Mutations in a nanobody designed against a VbhA family antitoxin

The target is an antitoxin VbhA family protein from Burkholderiaceae.

Target sequence, possibly a single domain of the protein: MAKKLNSTERQRELRERFRQADAISRLEGYEPDDFEEAQKERLIVGEITAEEFIAIMAAYAREGALGRMR

Starting nanobody, numbered sequentially along the chain: EVQLLESGGGLVQAGDSLRLSCAASGRTLSRYVIGWFRQAPGKEREFVAAITWSRGITYYADSVKGRFTISRDNAKNTVYLQMNSLKPEDTAIYYCAAASRFLLLFFGVPEAYVYWGQGTQVTVSS

Co-folded model of the target and the binder:
């Protein structure tokens, strides 16, 4: 069952922050994959904390998924 | 794999300047944000500055704004930290680190950085 923990206003704020960061990443030559988008959504809705998001994404980057970065 | 090697640390007096270098090697370096962190004895690692490779977008901790400048030389795969007006409280081991662009929003968080150099000591005496 999905559990919504962040307010609508907080979710809107987080989506905008990610939109801005993603725009910078595109200028640097990168597009997020499906896994990355899924974890961002979990953070935005409040299913995971920022600390959990960072740990998941840092582990993802370390585990050789870097071979798929372009 | 990204490998990072810091250099340029040393013992200086308050008010002096130093320039640290971070030599980076590895595949697709341009896909990382390069940052500097520092750790004083008994303290946790503290964000200092970060830079993106392609556009050179910079970020600074409030405690170093106006005194430190981060820059990069893409031809040499090297990031620099110019430290001016050094104070005793700047004494620390300085680490160069690389974060995936996935975590650009979290550029100030040490846990977002996946590769770390071994560190270079900076000591600022009165």
């Amino acid at each position: 069952m999905a559990k919504k923990l962040n307010s609508t206003e907080r979710q809107r704020e987080l989506r905008e922050r990610f939109r801005q960061a993603d725009a910078i990443s595109r200028l640097e030559g990168y597009e997020p994959d499906d896994f990355e988008e899924a974890q961002k959504e979990r953070l935005i809705v409040g299913e995971i904390t920022a600390e959990e998001f960072i740990a998941i994404m840092a582990a993802y980057a370390r585990e050789g998924a870097l071979g798929r970065m372009r | 794999e990204v490998q990072l090697l810091e250099s340029g640390g040393g013992l200086v007096q308050a008010g002096d300047s130093l320039r640290l270098s971070c030599a980076a090697s590895g595949r697709t370096l341009s896909r990382y944000v390069i940052g500097w962190f520092r750790q004083a004895p008994g303290k946790e690692r503290e964000f200092v500055a970060a830079i993106t490779w392609s556009r050179g977008i910079t970020y600074y901790a409030d405690s170093v704004k106006g005194r430190f400048t981060i820059s990069r030389d893409n031809a040499k795969n090297t990031v620099y930290l110019q430290m001016n007006s050094l104070k005793p409280e700047d004494t620390a081991i300085y680490y160069c680190a690389a974060a995936s662009r996935f975590l650009l929003l979290f550029f100030g968080v040490p846990e977002a950085y996946v590769y770390w150099g071994q560190g270079t000591q900076v000591t600022v005496s009165s």

Every structure and outcome here reflects how a prediction model sees the interface, not a laboratory measurement.

The first candidate carries R55I in CDR2 and is predicted to be level with the starting design. Like the arginine, Ile55 rests against target Leu27 and hydrogen bonds through its backbone to target Glu28. It also packs against that glutamate, which gains a hydrogen bond from binder Ser54. The positive charge therefore seems dispensable, but the starting design remains the running best.

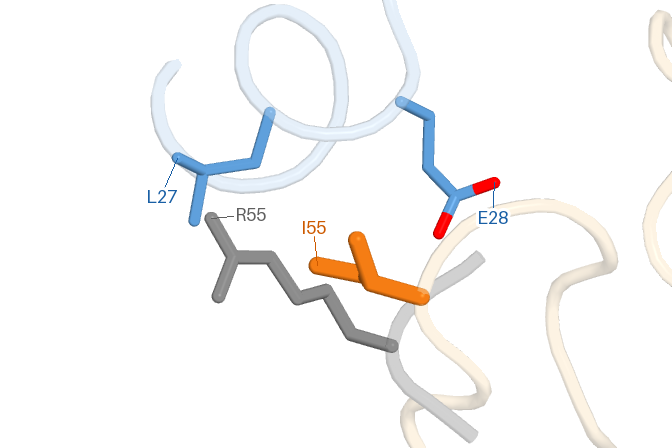
R55I beside target Leu27 and Glu28, with the old side chain in gray, the new one in orange and target residues in blue. The close-ups each come from a single predicted structure, whose polar contacts are dashed; the discussion ignores those that don't recur across predictions.

Combining R101L, F106E and V114L in CDR3 gives a large predicted loss. Originally, Arg101 meets target Ser25, Glu28 and Tyr30, Phe106 covers target Phe53 and Ile54, and Val114 touches target Ala58 and Arg62. The mutant cannot be placed reliably on the target, so its contacts are unknown. Putting a carboxylate against a hydrophobic patch is a plausible cause, although the three effects cannot be separated.

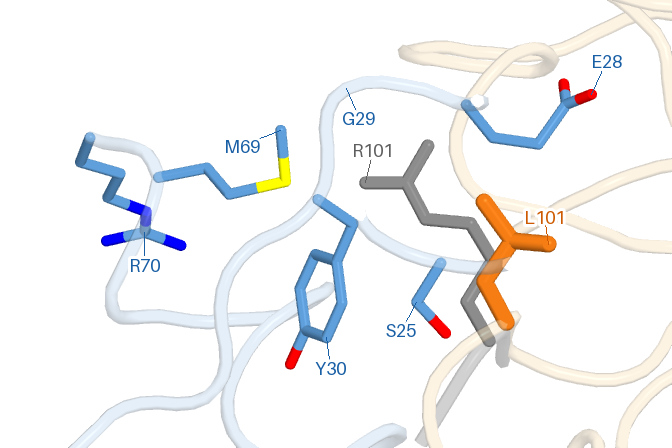
R101L, with target residues including Ser25, Glu28 and Tyr30.

F102K, in CDR3, leaves the prediction essentially unchanged. Lysine keeps the phenylalanine's contacts with target Tyr30, Glu36, Met57 and Tyr60, adding a hydrogen bond to Tyr30 and a salt bridge with Glu36. These polar interactions may just compensate for the missing ring. The mutation is not kept.

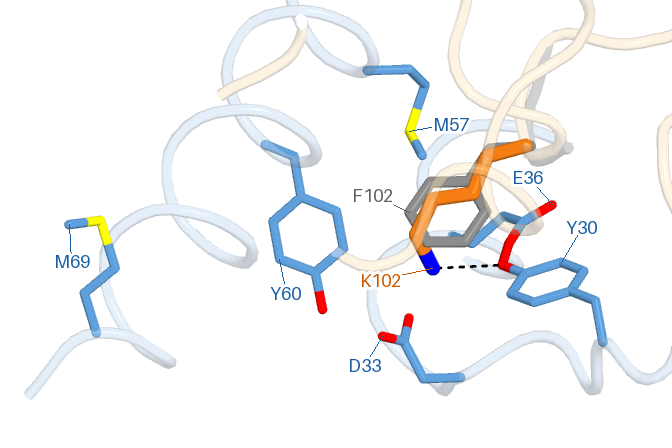
F102K among target Tyr30, Glu36, Met57 and Tyr60.

F107L, also in CDR3, produces a large predicted gain and becomes the running best. Neither phenylalanine nor leucine makes a consistent target contact here, so direct interactions do not explain the result. Binder Leu104 and Leu105 both gain contact with target Ala21, which suggests that the smaller residue lets the loop settle more closely against that helix.

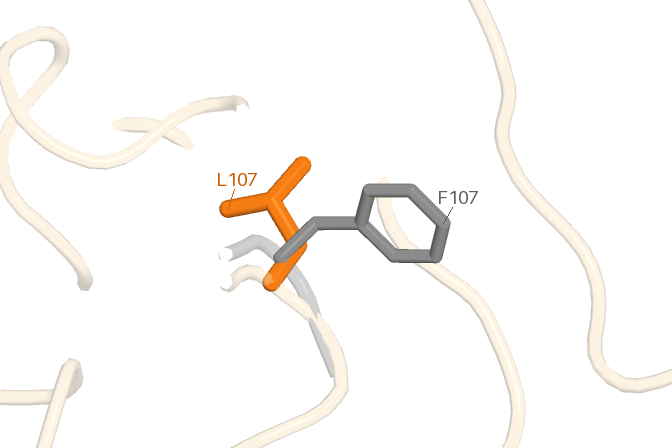
F107L, with no target residue near enough to be drawn.

On this background, the CDR2 mutation I57R brings a predicted loss. Arginine still lies against target Ile24, as isoleucine does, but the backbone hydrogen bond from binder Trp53 to target Glu28 disappears. A flexible, charged side chain is probably a poorer partner for an aliphatic surface and may unsettle the loop.

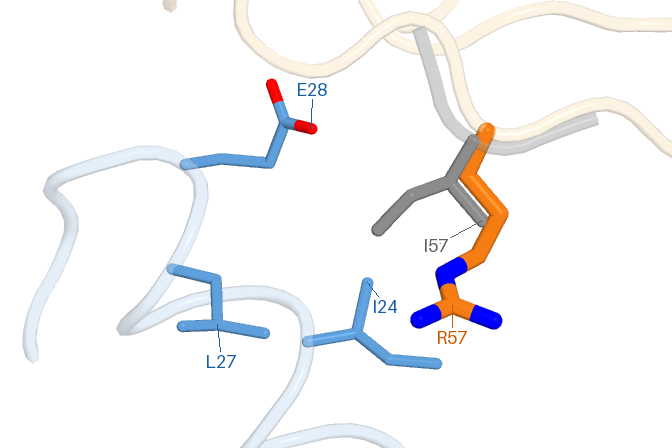
I57R near target Ile24, Leu27 and Glu28.

The candidate with L103W in CDR3 shows a large predicted loss. Leucine reaches target Phe53, Ile54, Met57 and Ala58, whereas tryptophan retains only Met57. Binder Arg101 also loses its hydrogen bond to the target Glu28 backbone, and binder Val114 leaves target Arg62. The indole appears too bulky to sit along this helix without displacing its neighbors.

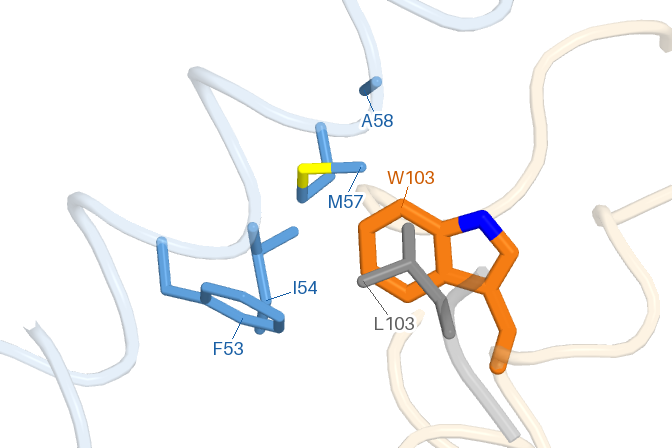
L103W with target Phe53, Ile54, Met57 and Ala58.

At the adjacent position, L104W causes a large predicted loss. Leucine lies on target Ala21 and Ile24, while tryptophan gives up Ala21 and spreads over Ile24, Ser25 and Glu28. The bond from binder Arg101 to the target Glu28 backbone is again lost, so the wider footprint may reflect crowding.

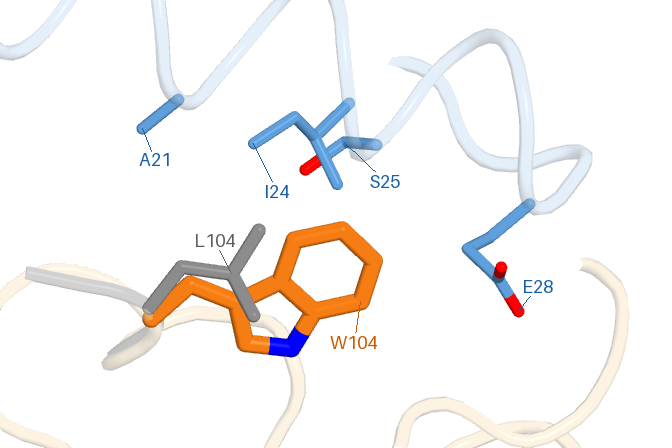
L104W alongside target Ala21, Ile24, Ser25 and Glu28.

V114I, late in CDR3, makes no appreciable predicted difference and is not adopted here. Isoleucine adds target Ala61 to the valine's contacts with Ala58 and Arg62. Binder Phe102 also reaches target Ala61 but leaves Tyr30, and binder Arg101 loses its bond to the target Glu28 backbone. These changes may offset one another.

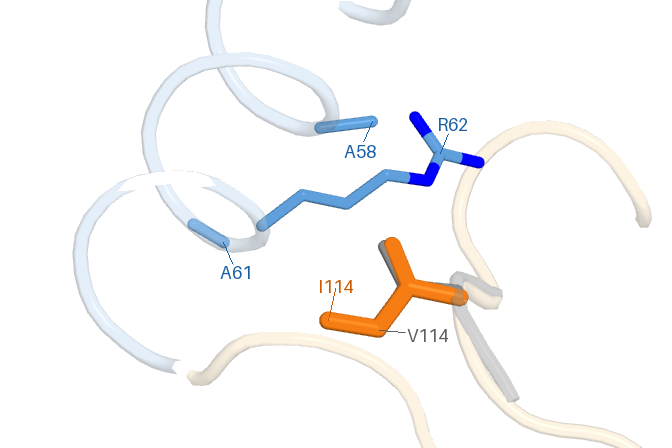
V114I next to target Ala58, Ala61 and Arg62.

R101L, now made alone, yields a predicted gain and joins F107L in the running best. Arginine touches target Tyr30 and hydrogen bonds to the Glu28 backbone. Leucine packs against both residues and bonds through its own backbone to target Ser25, while binder Arg31 gains contact with target Tyr30. A compact nonpolar side chain seems to suit this junction of helix and loop. The earlier triple mutant's loss thus more likely stems from F106E or V114L, although that candidate also lacks F107L.

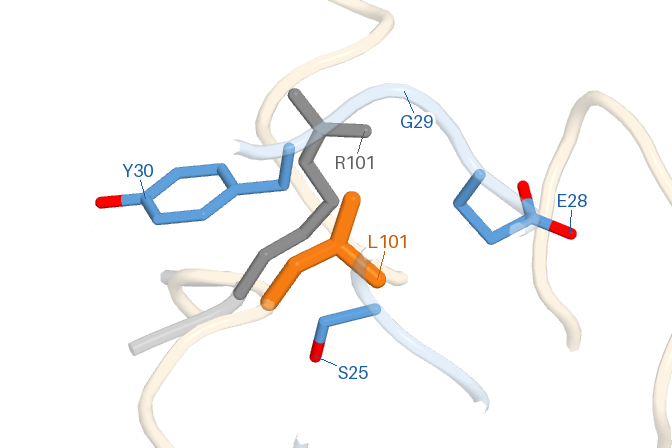
R101L with target Ser25, Glu28, Gly29 and Tyr30.

E111F, in CDR3, results in a large predicted loss. Glutamate only grazes target Ile54 and Ala58, and with phenylalanine no dependable binding arrangement emerges. The contacts offer no explanation, though a large hydrophobic group at the rim could alter the loop's conformation.

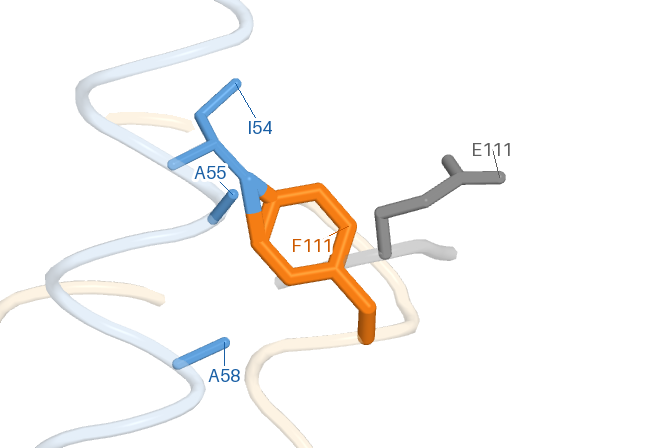
E111F near target Ile54, Ala55 and Ala58.

The next candidate combines L103F, E111S and Y115N in CDR3, and the predicted loss is large. Phe103 adds target Ile54 to the leucine's current contacts with Phe53, Met57 and Ala58. Ser111 stays as peripheral as the glutamate, and Asn115 gives up the tyrosine's faint contact with target Arg62 and Ala65. Binder Phe102 shifts from target Pro32 toward Tyr60 and Ala61, binder Leu101 loses its bond to target Ser25, and binder Arg31 leaves target Tyr30. This rearrangement may be the cost, but no single mutation can be blamed.

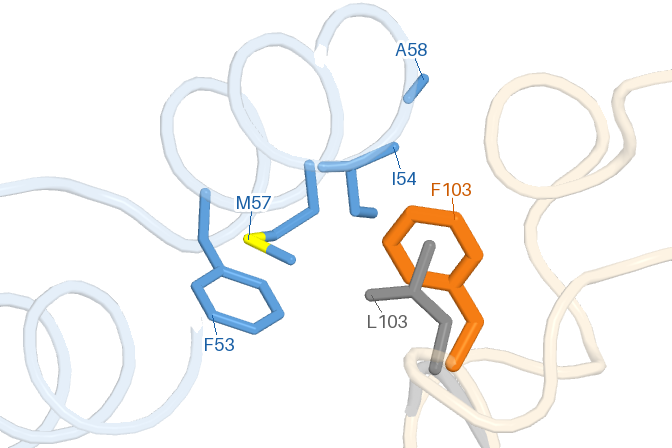
L103F beside target Phe53, Ile54, Met57 and Ala58.

Together, R55K in CDR2 and F106Y and V114I in CDR3 give a predicted gain, and all three enter the running best. Lys55 preserves the arginine's contacts with target Leu27 and Glu28. Tyr106 keeps the phenylalanine's contacts with target Leu43, Phe53 and Ile54 and adds Ala50, while Ile114 again adds target Ala61. Elsewhere, binder Glu1 meets target Met69 and binder Tyr32 hydrogen bonds to target Arg68. Fuller packing is a plausible reason, but credit cannot be assigned: only V114I has been made alone, with a neutral result on an earlier background.

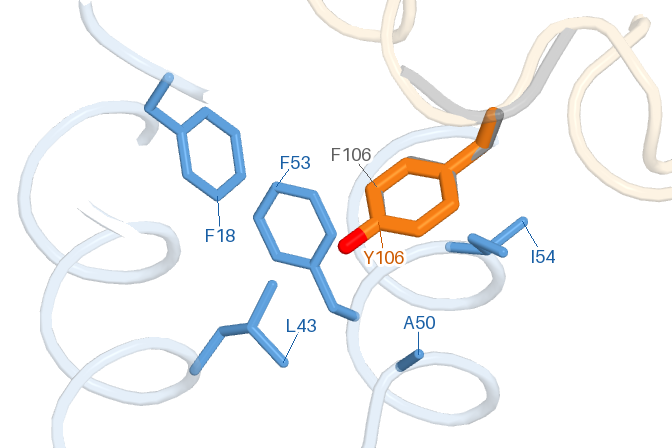
F106Y among target Phe18, Leu43, Ala50, Phe53 and Ile54.

With I114M comes a predicted loss. Isoleucine spans target Ala58, Ala61 and Arg62, but methionine touches only Arg62, and the bond from binder Tyr32 to target Arg68 is lost. The shallow surface formed by the alanines probably suits a short, branched side chain better than a long, flexible one.

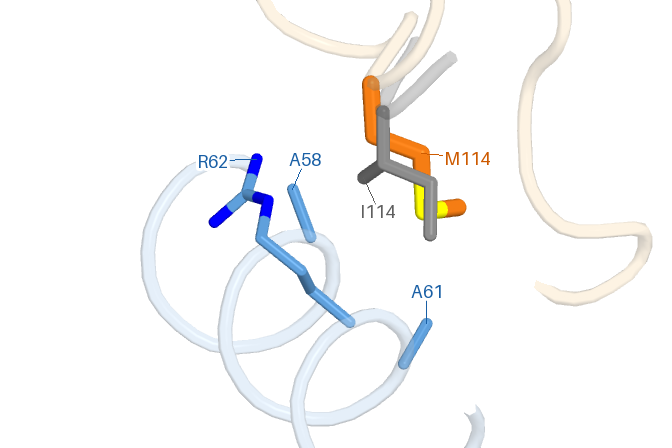
I114M with target Ala58, Ala61 and Arg62.

S54I, in CDR2, is predicted to be neutral, leaving the running best as it is. Serine and isoleucine both touch target Glu28 and hydrogen bond to it through their backbone. This reliance on the main chain may explain why such different side chains are tolerated.

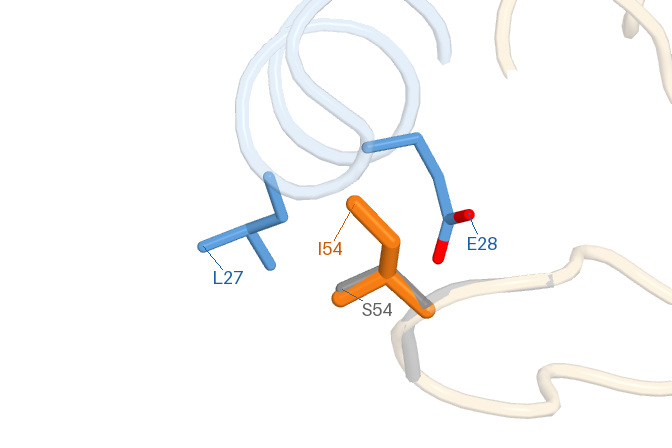
S54I next to target Leu27 and Glu28.

I114Y leads to a large predicted loss. Tyrosine keeps the contacts with target Ala58, Ala61 and Arg62 and even adds a backbone hydrogen bond to Arg62, so its own contacts do not explain the outcome. Farther away, binder Glu1 and Tyr115 engage target Ala65 and binder Phe102 reaches target Lys40, while binder Glu1 and Tyr32 lose target Met69 and Arg68, respectively. The large ring may force the two proteins into a less favorable fit.

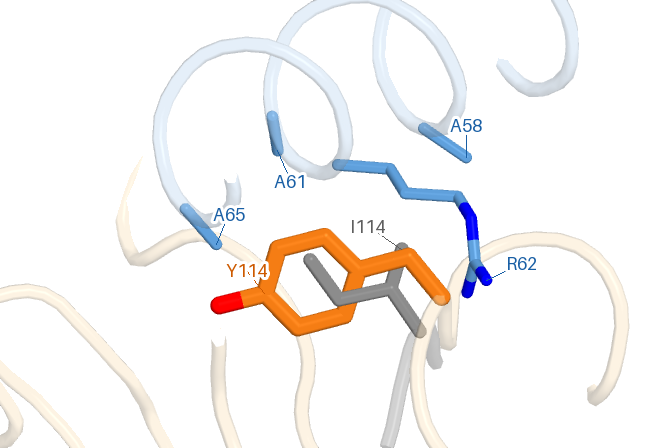
I114Y alongside target Ala58, Ala61, Arg62 and Ala65.

In CDR1, R31W gives a predicted loss. The arginine touches target Tyr30 and Arg68, despite the like charge of the latter, whereas tryptophan touches target Tyr30 and Met69. Binder Glu1 loses target Met69, binder Tyr32 loses its bond to target Arg68, and binder Leu104 trades target Ser25 for Ala21. These disruptions apparently outweigh any relief of charge repulsion.

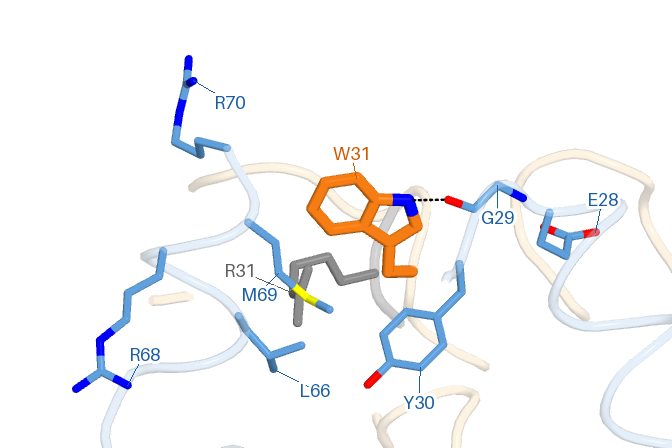
R31W, with target residues including Tyr30, Arg68 and Met69.

A candidate carrying T52Y and K55R in CDR2 and I114T in CDR3 shows a large predicted loss. Tyr52 touches target Ile24 and Glu28 but lacks the threonine's hydrogen bond to Glu28, while Arg55 matches the lysine's contacts. Thr114 exchanges packing on target Ala58 and Ala61 for hydrogen bonds with Ala58 and Arg62. Although other CDR3 residues gain contacts, binder Ile57 leaves target Ile24 and binder Glu1 leaves target Met69. Positions 52 and 114 are the likelier sources of the loss, but neither is isolated.

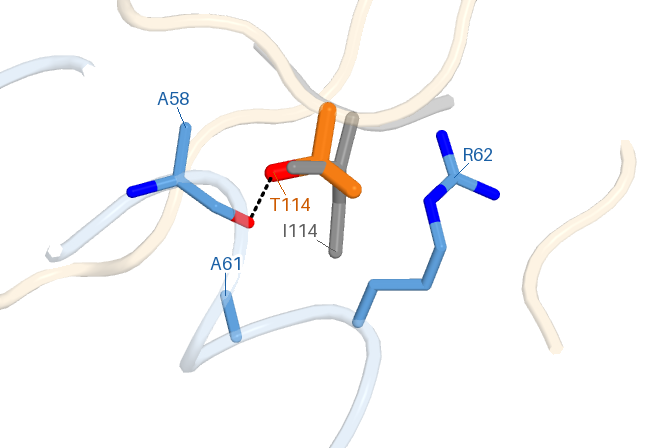
I114T near target Ala58, Ala61 and Arg62.

The best design overall carries R55K, R101L, F106Y, F107L and V114I. It represents a large predicted gain over the start, and its interface is modelled with confidence.

Final nanobody sequence: EVQLLESGGGLVQAGDSLRLSCAASGRTLSRYVIGWFRQAPGKEREFVAAITWSKGITYYADSVKGRFTISRDNAKNTVYLQMNSLKPEDTAIYYCAAASLFLLLYLGVPEAYIYWGQGTQVTVSS

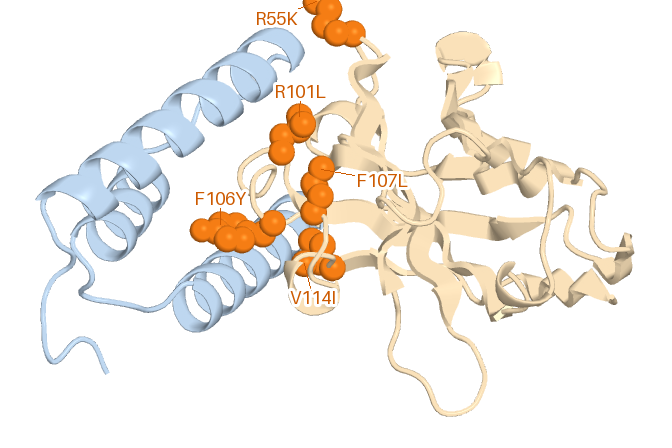
The whole final complex, with the target in pale blue, the binder in pale orange and side chains that differ from the start as orange spheres.

Against this target, the predictions favor a largely hydrophobic CDR3 with closely fitted side chains. Binder Leu101, Leu104 and Leu105 follow the target from Arg17 to Tyr30, while binder Phe102, Leu103, Tyr106 and Val109 cover the surface around target Phe53, Ile54 and Met57. Binder position 114 does best with valine or isoleucine, and position 107 favors leucine over phenylalanine despite making no lasting contact. In CDR2, the favored design holds target Glu28 through Thr52 and the backbone of residues 53 to 55, with Ile57 against target Ile24. In CDR1, Arg31 and Tyr32 engage target Tyr30 and Arg68.

The predictions tolerate isoleucine at binder position 54 or 55 and lysine at 102. They disfavor tryptophan at 31, 103 or 104, phenylalanine at 111, methionine or tyrosine at 114, and arginine at 57. Glutamate at 106 and tyrosine at 52 are also suspect, though that evidence comes only from combined mutations.